The surface this antibody Fv covers on its target, a putative bacterial pterin-4-alpha-carbinolamine dehydratase, is almost entirely helical. One stretch near the N terminus presents alanines, histidines and a leucine, and another near the C terminus mixes nonpolar and charged side chains. All structures and outcomes here are predicted, and none is measured.

Target sequence: MSEHALSQPAIHLALKHLPSWQYQNNFIVNSYRFKNFVQAFEFMGRVADYAEQQNHHPDWSNCYNKVDISLTTHELGGVSERDFKLATLIEDLYQQYYLTK

Starting antibody: VH: QVQLVQSGAEVKKPGASVKVSCKASGYTLKFSLVHWVRQAPGQGLEWMGYIRITLRSTNYHQNFKDRVTMTRDTSISTAYMELSRLRSDDTAVYYCARQDLLDFTSYRMKPWGQGTTVTVSS VL: DIVMSQSPSSLSASVGDRVTITCKSSQSLYDVKAEANMLAWYQQKPGKSPKLLIYWGTNRESGVPDRFSGSGSGTDFTLTISSLQPEDFATYYCQQDYKNYTFGQGTKLEIK

Predicted complex (target, then binder):
């Protein structure tokens, strides 16, 4: 794997498979909503486990049942493979455990 | 380097089902789509659908959605395609192909399995 | 489905010839956000699985000889082999991935 900031075409092609995520201001971003604060916080705890495993951490915030997530690779000056790997794990976690039928 | 190895040739009767396996060696299928593409004798390539390995989610072509089931077993790095209610015109070579969602150079079907010949005859 | 139409269906040519194969899509394959045409070309030799030649309309895959080039945009695409070699005997397919995945019907290239 190369450690490079991704080109804009590469970012937008990768986002085709993460349709709820957007590229904004040199970050990939998404917002997640939950039934209540307890679920949002539980989700954040599981994301924290992934972030520690990947040694790559989000810029994020939580307000009640909303979790806003922004990913970039600061040392590369842009979005990289590491951001997409974490975003994919986050999206998979949300869809498996928190997406209402 | 990733290689895809498919299960062996199958001979089936009309009305039966066939399940073809596609095993990745040398790498995991994580963060991949596995596509299935078939080719009838003397004819072109026909995309059947894909499975997104991590999510188990599928996207089937309309022509197959009532008869195809795509699954996977991540513990053995294997994807499966099952086609039911076989007809004689399902006789084809069935290919699997990987699309690595983290390959930022091309995002194309690469590599392909060697193909599995399925013959449907009475 | 986005329909992909290739021309010609087959052709015969000699070693050293310049060969052109065209592919037309029923709608534009240009993705404005990706700034790329969602079009690939594959080579398939008898008894073998397809091999990727060209992606994003014009980009040559690693290890593909320089004599293969892709051109075109939107709905009209061309694969050119600038100096045909004996090993280029094969069937060639275009493929779109703008919306789902569709292959052209193929162009069989025979070497005289």
């Amino acid at each position: 794997m190369s450690e490079h900031a991704l080109s804009q075409p590469a970012i937008h092609l990768a986002l085709k498979h993460l349709p709820s995520w957007q590229y904004q201001n040199n970050f990939i971003v998404n917002s997640y909503r939950f039934k209540n604060f307890v679920q949002a916080f539980e989700f954040m705890g599981r994301v924290a486990d992934y972030a520690e495993q990947q040694n790559h951490h989000p810029d994020w915030s939580n307000c009640y049942n909303k979790v806003d997530i922004s990913l970039t690779t600061h040392e590369l000056g842009g979005v990289s493979e590491r951001d997409f790997k974490l975003a994919t794990l986050i999206e998979d976690l949300y869809q498996q455990y928190y997406l209402t039928k | 380097q990733v290689q895809l190895v498919q299960s062996g040739a199958e001979v089936k009767k009309p009305g039966a089902s066939v399940k073809v396996s596609c095993k990745a060696s040398g790498y995991t299928l994580k963060f991949s789509l596995v596509h299935w593409v078939r080719q009838a004798p003397g004819q072109g390539l026909e995309w059947m659908g894909y499975i997104r390995i991590t999510l188990r989610s599928t996207n089937y072509h309309q022509n197959f959605k009532d008869r195809v089931t795509m699954t996977r077993d991540t513990s053995i790095s294997t994807a499966y395609m099952e086609l039911s209610r076989l007809r004689s015109d399902d006789t084809a070579v069935y290919y699997c192909a990987r699309q690595d969602l983290l390959d930022f150079t091309s995002y194309r079907m690469k590599p392909w399995g060697q193909g599995t010949t399925v013959t449907v005859s009475s | 489905d986005i329909v992909m139409s290739q021309s010609p269906s087959s052709l015969s040519a000699s070693v050293g010839d310049r060969v052109t194969i065209t592919c037309k899509s029923s709608q534009s394959l240009y993705d404005v956000k990706a700034e790329a045409n969602m079009l690939a070309w594959y080579q398939q030799k008898p008894g073998k699985s397809p091999k990727l030649l060209i992606y994003w309309g014009t980009n040559r895959e690693s290890g593909v000889p320089d004599r293969f080039s892709g051109s075109g945009s939107g709905t009209d695409f061309t694969l050119t082999i600038s100096s045909l070699q004996p090993e280029d005997f094969a069937t060639y397919y275009c493929q779109q991935d703008y919306k789902n995945y569709t292959f052209g019907q193929g162009t069989k290239l025979e070497i005289k």

HC and LC mark the antibody's heavy and light chains, each numbered sequentially. At the start, the LC loops meet target His12 and Leu13, the first two HC loops reach target His17 and the helix around Thr88 and Asp92, and CDR-H3 spans both stretches. Each mutant is compared with its parent, the best design so far.

## LC Lys33 to Phe

Against the parent, LC Lys33 to Phe is predicted to bind worse. The lysine, in CDR-L1, rests against target His12. The mutant cannot be placed on the target reliably, so there are no new contacts to explain the loss.

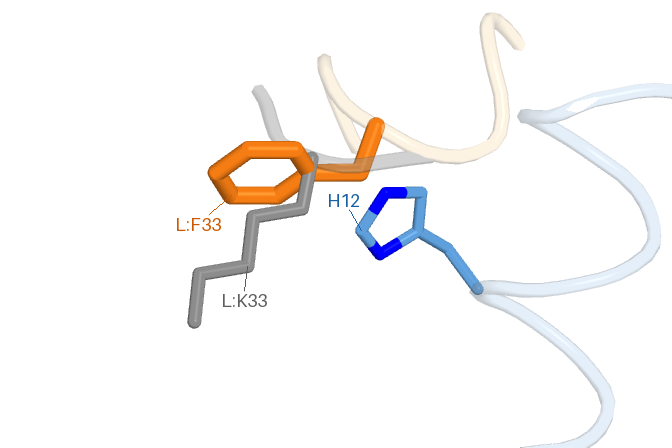
LC Lys33 to Phe beside target His12, with the old side chain gray, the new one orange and target residues blue. Dashes in these pictures mark polar contacts in a single prediction; a bond that most other predictions lack is treated as absent in the text.

## LC Ala34 to Val

LC Ala34 to Val strengthens predicted binding and is carried forward. In CDR-L1, alanine touches target Leu13, whereas valine reaches His12 as well, suggesting that its branched side chain fills spare room. Elsewhere, HC Leu55 gains target Glu91, HC Tyr107 gains His17 and LC Glu35 gains Pro9, while HC Leu102 loses target Phe84 and LC Met38 loses Leu13. The benefit may therefore be partly indirect.

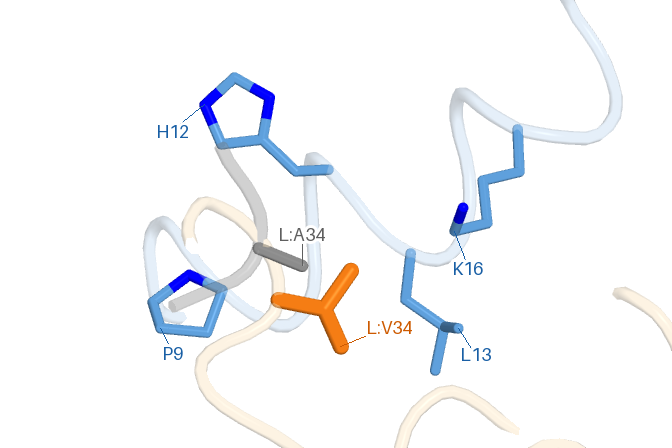
LC Ala34 to Val, with target Pro9, His12, Leu13 and Lys16.

## HC Arg56 to Lys and Phe104 to His

Applied together, HC Arg56 to Lys and HC Phe104 to His disfavor binding in the model. The CDR-H2 arginine only grazes target Gln96, and lysine finds no lasting partner. In CDR-H3, phenylalanine lies against target Leu6, Ala10, Ala14 and Glu81, but histidine retains only Leu6. A smaller, more polar ring plausibly suits this largely nonpolar patch less well, although neither mutation is tested alone.

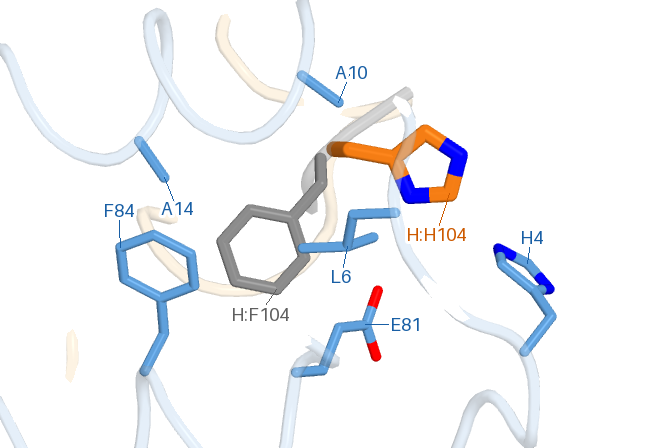
HC Phe104 to His, with target His4, Leu6, Ala10, Ala14, Glu81 and Phe84.

## HC Leu102 to Tyr

The prediction for HC Leu102 to Tyr is affinity-neutral, so leucine stays. This CDR-H3 residue contacts target Lys85. Tyrosine keeps that contact, adds Ala14 and Phe84, and hydrogen-bonds to Thr88. Extra contacts need not bring a gain, perhaps because burying a hydroxyl also costs it its bonds to water.

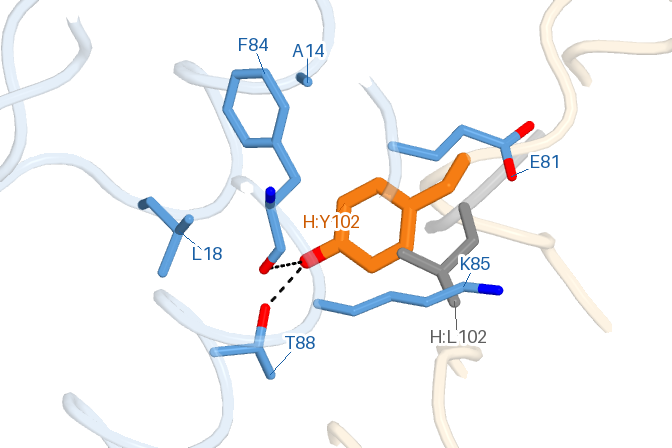
HC Leu102 to Tyr among target residues including Ala14, Phe84, Lys85 and Thr88.

## HC Arg52 to Asn

Compared with the parent, HC Arg52 to Asn is predicted to bind far better, and it becomes the new parent. The CDR-H2 arginine lies against target His17 and hydrogen-bonds to its backbone, though its initial salt bridge to target Asp92 is already absent. Asparagine merely brushes His17. These contacts do not explain the gain, but a long, charged side chain may be costly to accommodate here.

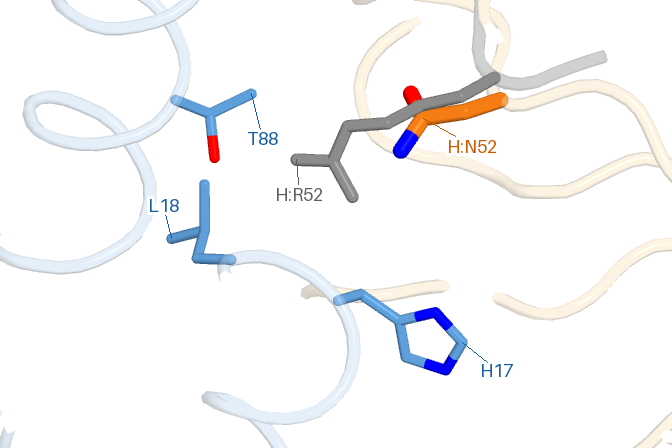
HC Arg52 to Asn, with target His17, Leu18 and Thr88.

## HC Arg56 to His

HC Arg56 to His leaves computed binding about the same. In this parent the arginine forms a salt bridge with target Asp92, while histidine makes no persistent contact. The bridge seems to add little, as often happens when water competes for the charges. Arginine is retained.

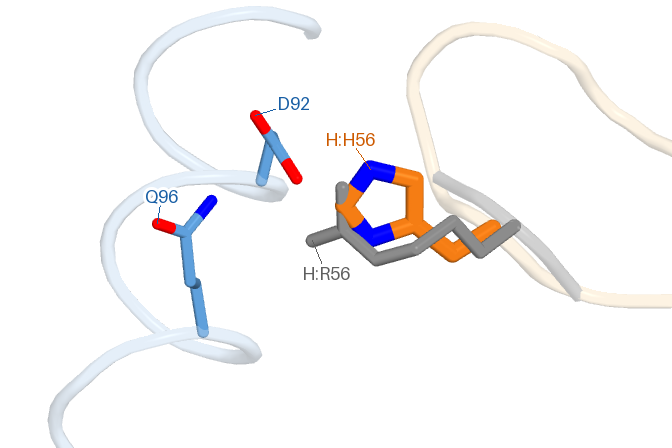
HC Arg56 to His, with target Asp92 and Gln96.

## HC Phe104 to Ile

Introduced into the parent, HC Phe104 to Ile is modelled as binding-neutral and is not kept. Isoleucine preserves contact with target Leu6 and Ala14, trades Phe84 for Ala10, and meets Glu81 through a backbone hydrogen bond. Neighboring HC Asp103, however, now sits near the like charge of target Glu81. These effects may cancel, and an aromatic ring appears dispensable when the replacement is hydrophobic.

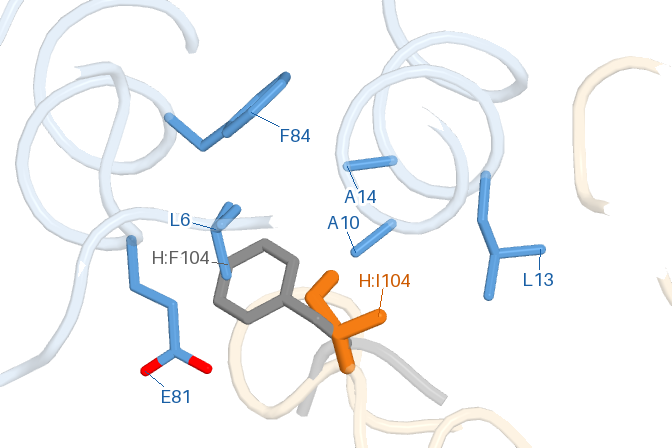
HC Phe104 to Ile, with target Leu6, Ala10, Leu13, Ala14, Glu81 and Phe84.

## HC Leu101 to Ser

HC Leu101 to Ser is computed to reduce affinity. The CDR-H3 leucine sits against target His17, which serine scarcely reaches. The short, polar side chain probably cannot replace the nonpolar surface that leucine offers the histidine.

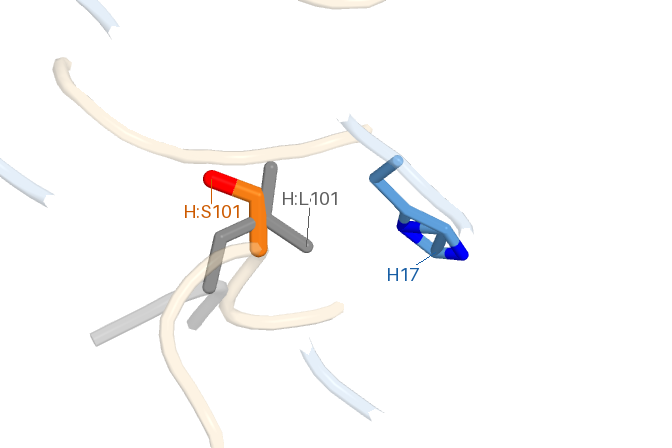
HC Leu101 to Ser beside target His17.

## LC Lys33 to Leu

Set against the parent, LC Lys33 to Leu is roughly equivalent in predicted binding, and lysine remains. Both touch target His12, so the charge seems unnecessary. Given the earlier phenylalanine result, on a different parent, this site may accept an aliphatic chain more readily than a bulky ring.

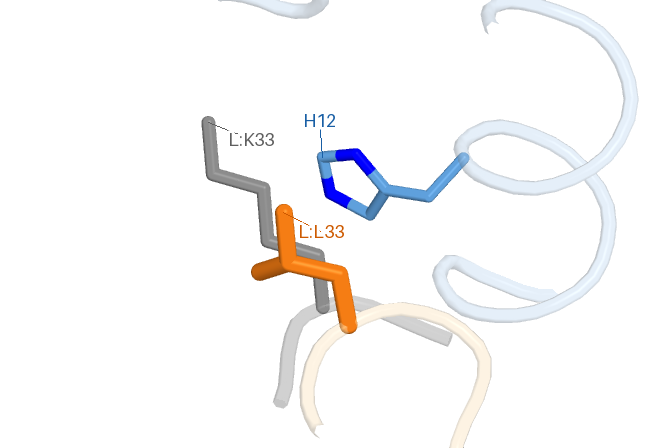
LC Lys33 to Leu beside target His12.

## HC Ser106 to Ile

HC Ser106 to Ile makes no clear difference to modelled binding. The CDR-H3 serine skims target Leu13, and isoleucine has no consistent contact. Added hydrophobic bulk presumably offers little without a surface to cover.

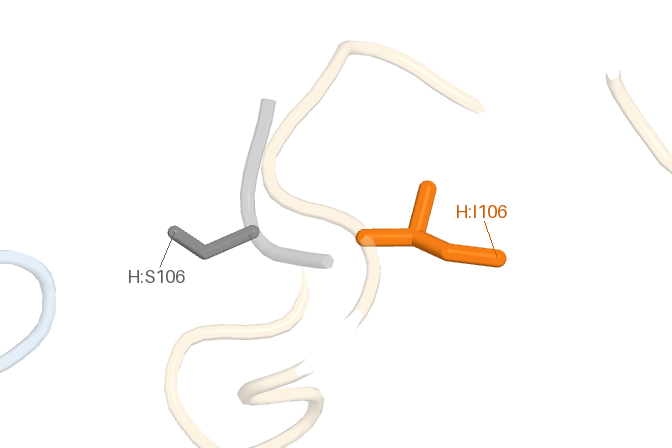
HC Ser106 to Ile, with the old binder laid onto the new pose and no target residue near enough to draw.

## HC Tyr107 to Trp

Applied to the parent, HC Tyr107 to Trp is expected to be binding-neutral. Both rings contact target Leu13 from CDR-H3, but tryptophan exchanges target Lys16 for His17. This looks like an even trade, and the parent stands.

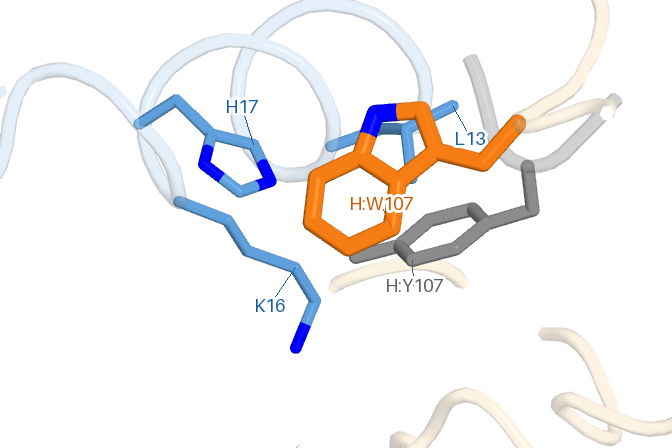
HC Tyr107 to Trp, with target Leu13, Lys16 and His17.

## LC Glu35 to Val

The computed verdict on LC Glu35 to Val is affinity-neutral, so glutamate stays. Either CDR-L1 side chain rests on target Pro9, suggesting that this contact needs no charge. HC Leu33 also loses touch with target His17, without an evident net cost.

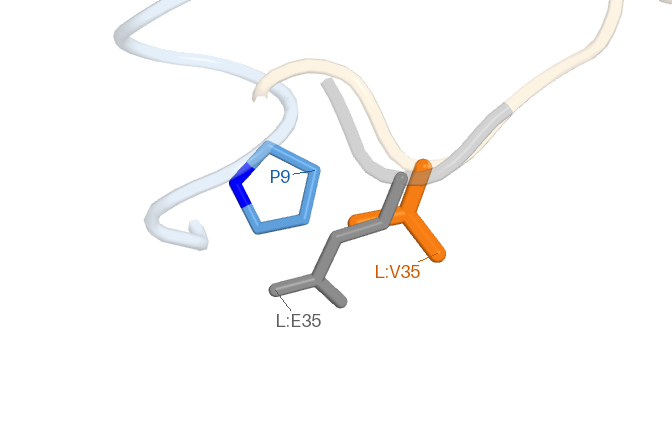
LC Glu35 to Val beside target Pro9.

## HC Asn52 to His and Tyr107 to Gln

Relative to the parent, HC Asn52 to His with HC Tyr107 to Gln is predicted to bind better, and both are carried forward. Histidine keeps asparagine's glancing contact with target His17 and also brushes Thr88. Glutamine holds on to target Leu13 but gives up tyrosine's contact with Lys16. The contacts offer no clear explanation, and neither mutation can be credited separately.

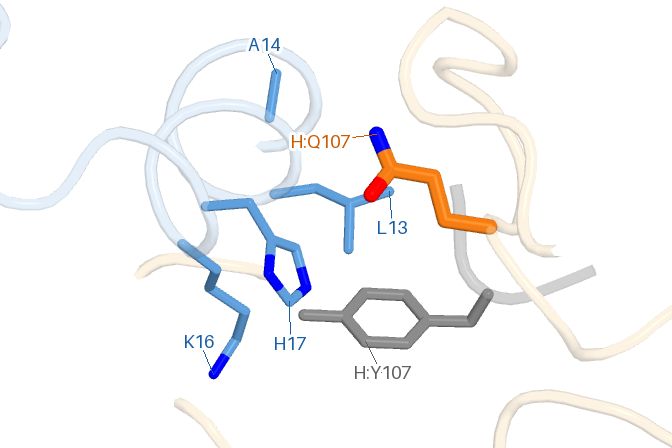
HC Tyr107 to Gln, with target Leu13, Ala14, Lys16 and His17.

## HC Val34 to Ile

HC Val34 to Ile leaves predicted binding essentially unchanged and is not adopted. Neither side chain at this CDR-H1 position steadily engages the target, which fits the lack of effect.

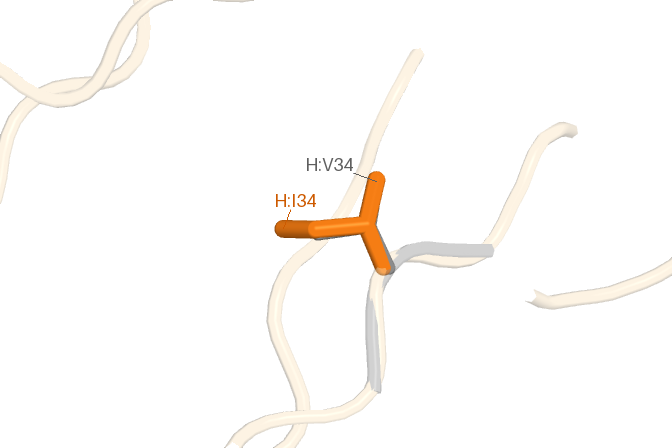
HC Val34 to Ile, with no target residue close enough to show.

## LC Tyr98 to Arg

On the parent, LC Tyr98 to Arg is neutral for modelled binding, and tyrosine remains. Both CDR-L3 side chains only graze target Lys16, probably too lightly for the ring or the added positive charge to matter.

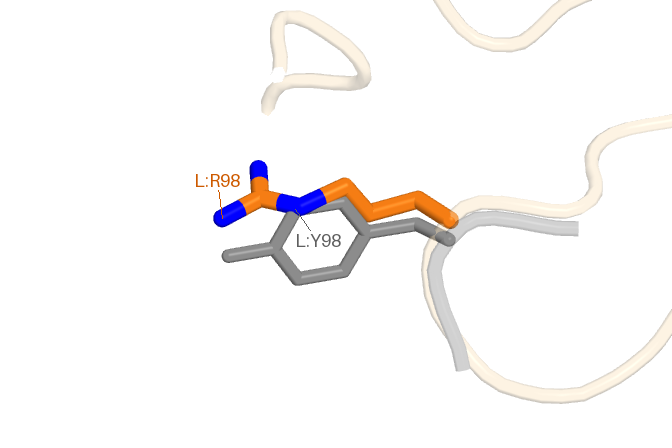
LC Tyr98 to Arg, with no target residue within drawing range.

The best design overall carries LC Ala34 to Val, HC Arg52 to His and HC Tyr107 to Gln. It is predicted to bind far better than the start, with a confidently modelled interface.

Final antibody: VH: QVQLVQSGAEVKKPGASVKVSCKASGYTLKFSLVHWVRQAPGQGLEWMGYIHITLRSTNYHQNFKDRVTMTRDTSISTAYMELSRLRSDDTAVYYCARQDLLDFTSQRMKPWGQGTTVTVSS VL: DIVMSQSPSSLSASVGDRVTITCKSSQSLYDVKVEANMLAWYQQKPGKSPKLLIYWGTNRESGVPDRFSGSGSGTDFTLTISSLQPEDFATYYCQQDYKNYTFGQGTKLEIK

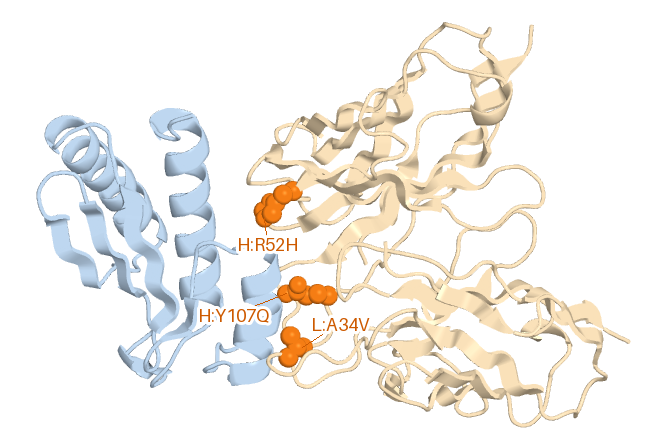
The final complex, with the target pale blue, the antibody pale orange and side chains that differ from the start as orange spheres.

Against this target, the predictions favor nonpolar coverage of the N-terminal helix: valine over alanine at LC 34 for target His12 and Leu13, leucine at HC 101 for target His17, and phenylalanine or isoleucine at HC 104 for target Ala14 and nearby Leu6. At HC 52 they strongly prefer asparagine to arginine, and histidine there paired with glutamine at HC 107 does better still. In the final model, HC Phe31, Thr54 and Leu55 cover the C-terminal helix, LC Trp56 meets target Leu13, and LC Asp31 forms a salt bridge with target Lys16, though no mutant tests these antibody positions.

The predictions argue against phenylalanine at LC 33, serine at HC 101, and histidine at HC 104 combined with lysine at HC 56. They give no reason to add bulk where the target is barely within reach, or to choose a side chain for its hydrogen bond or salt bridge alone.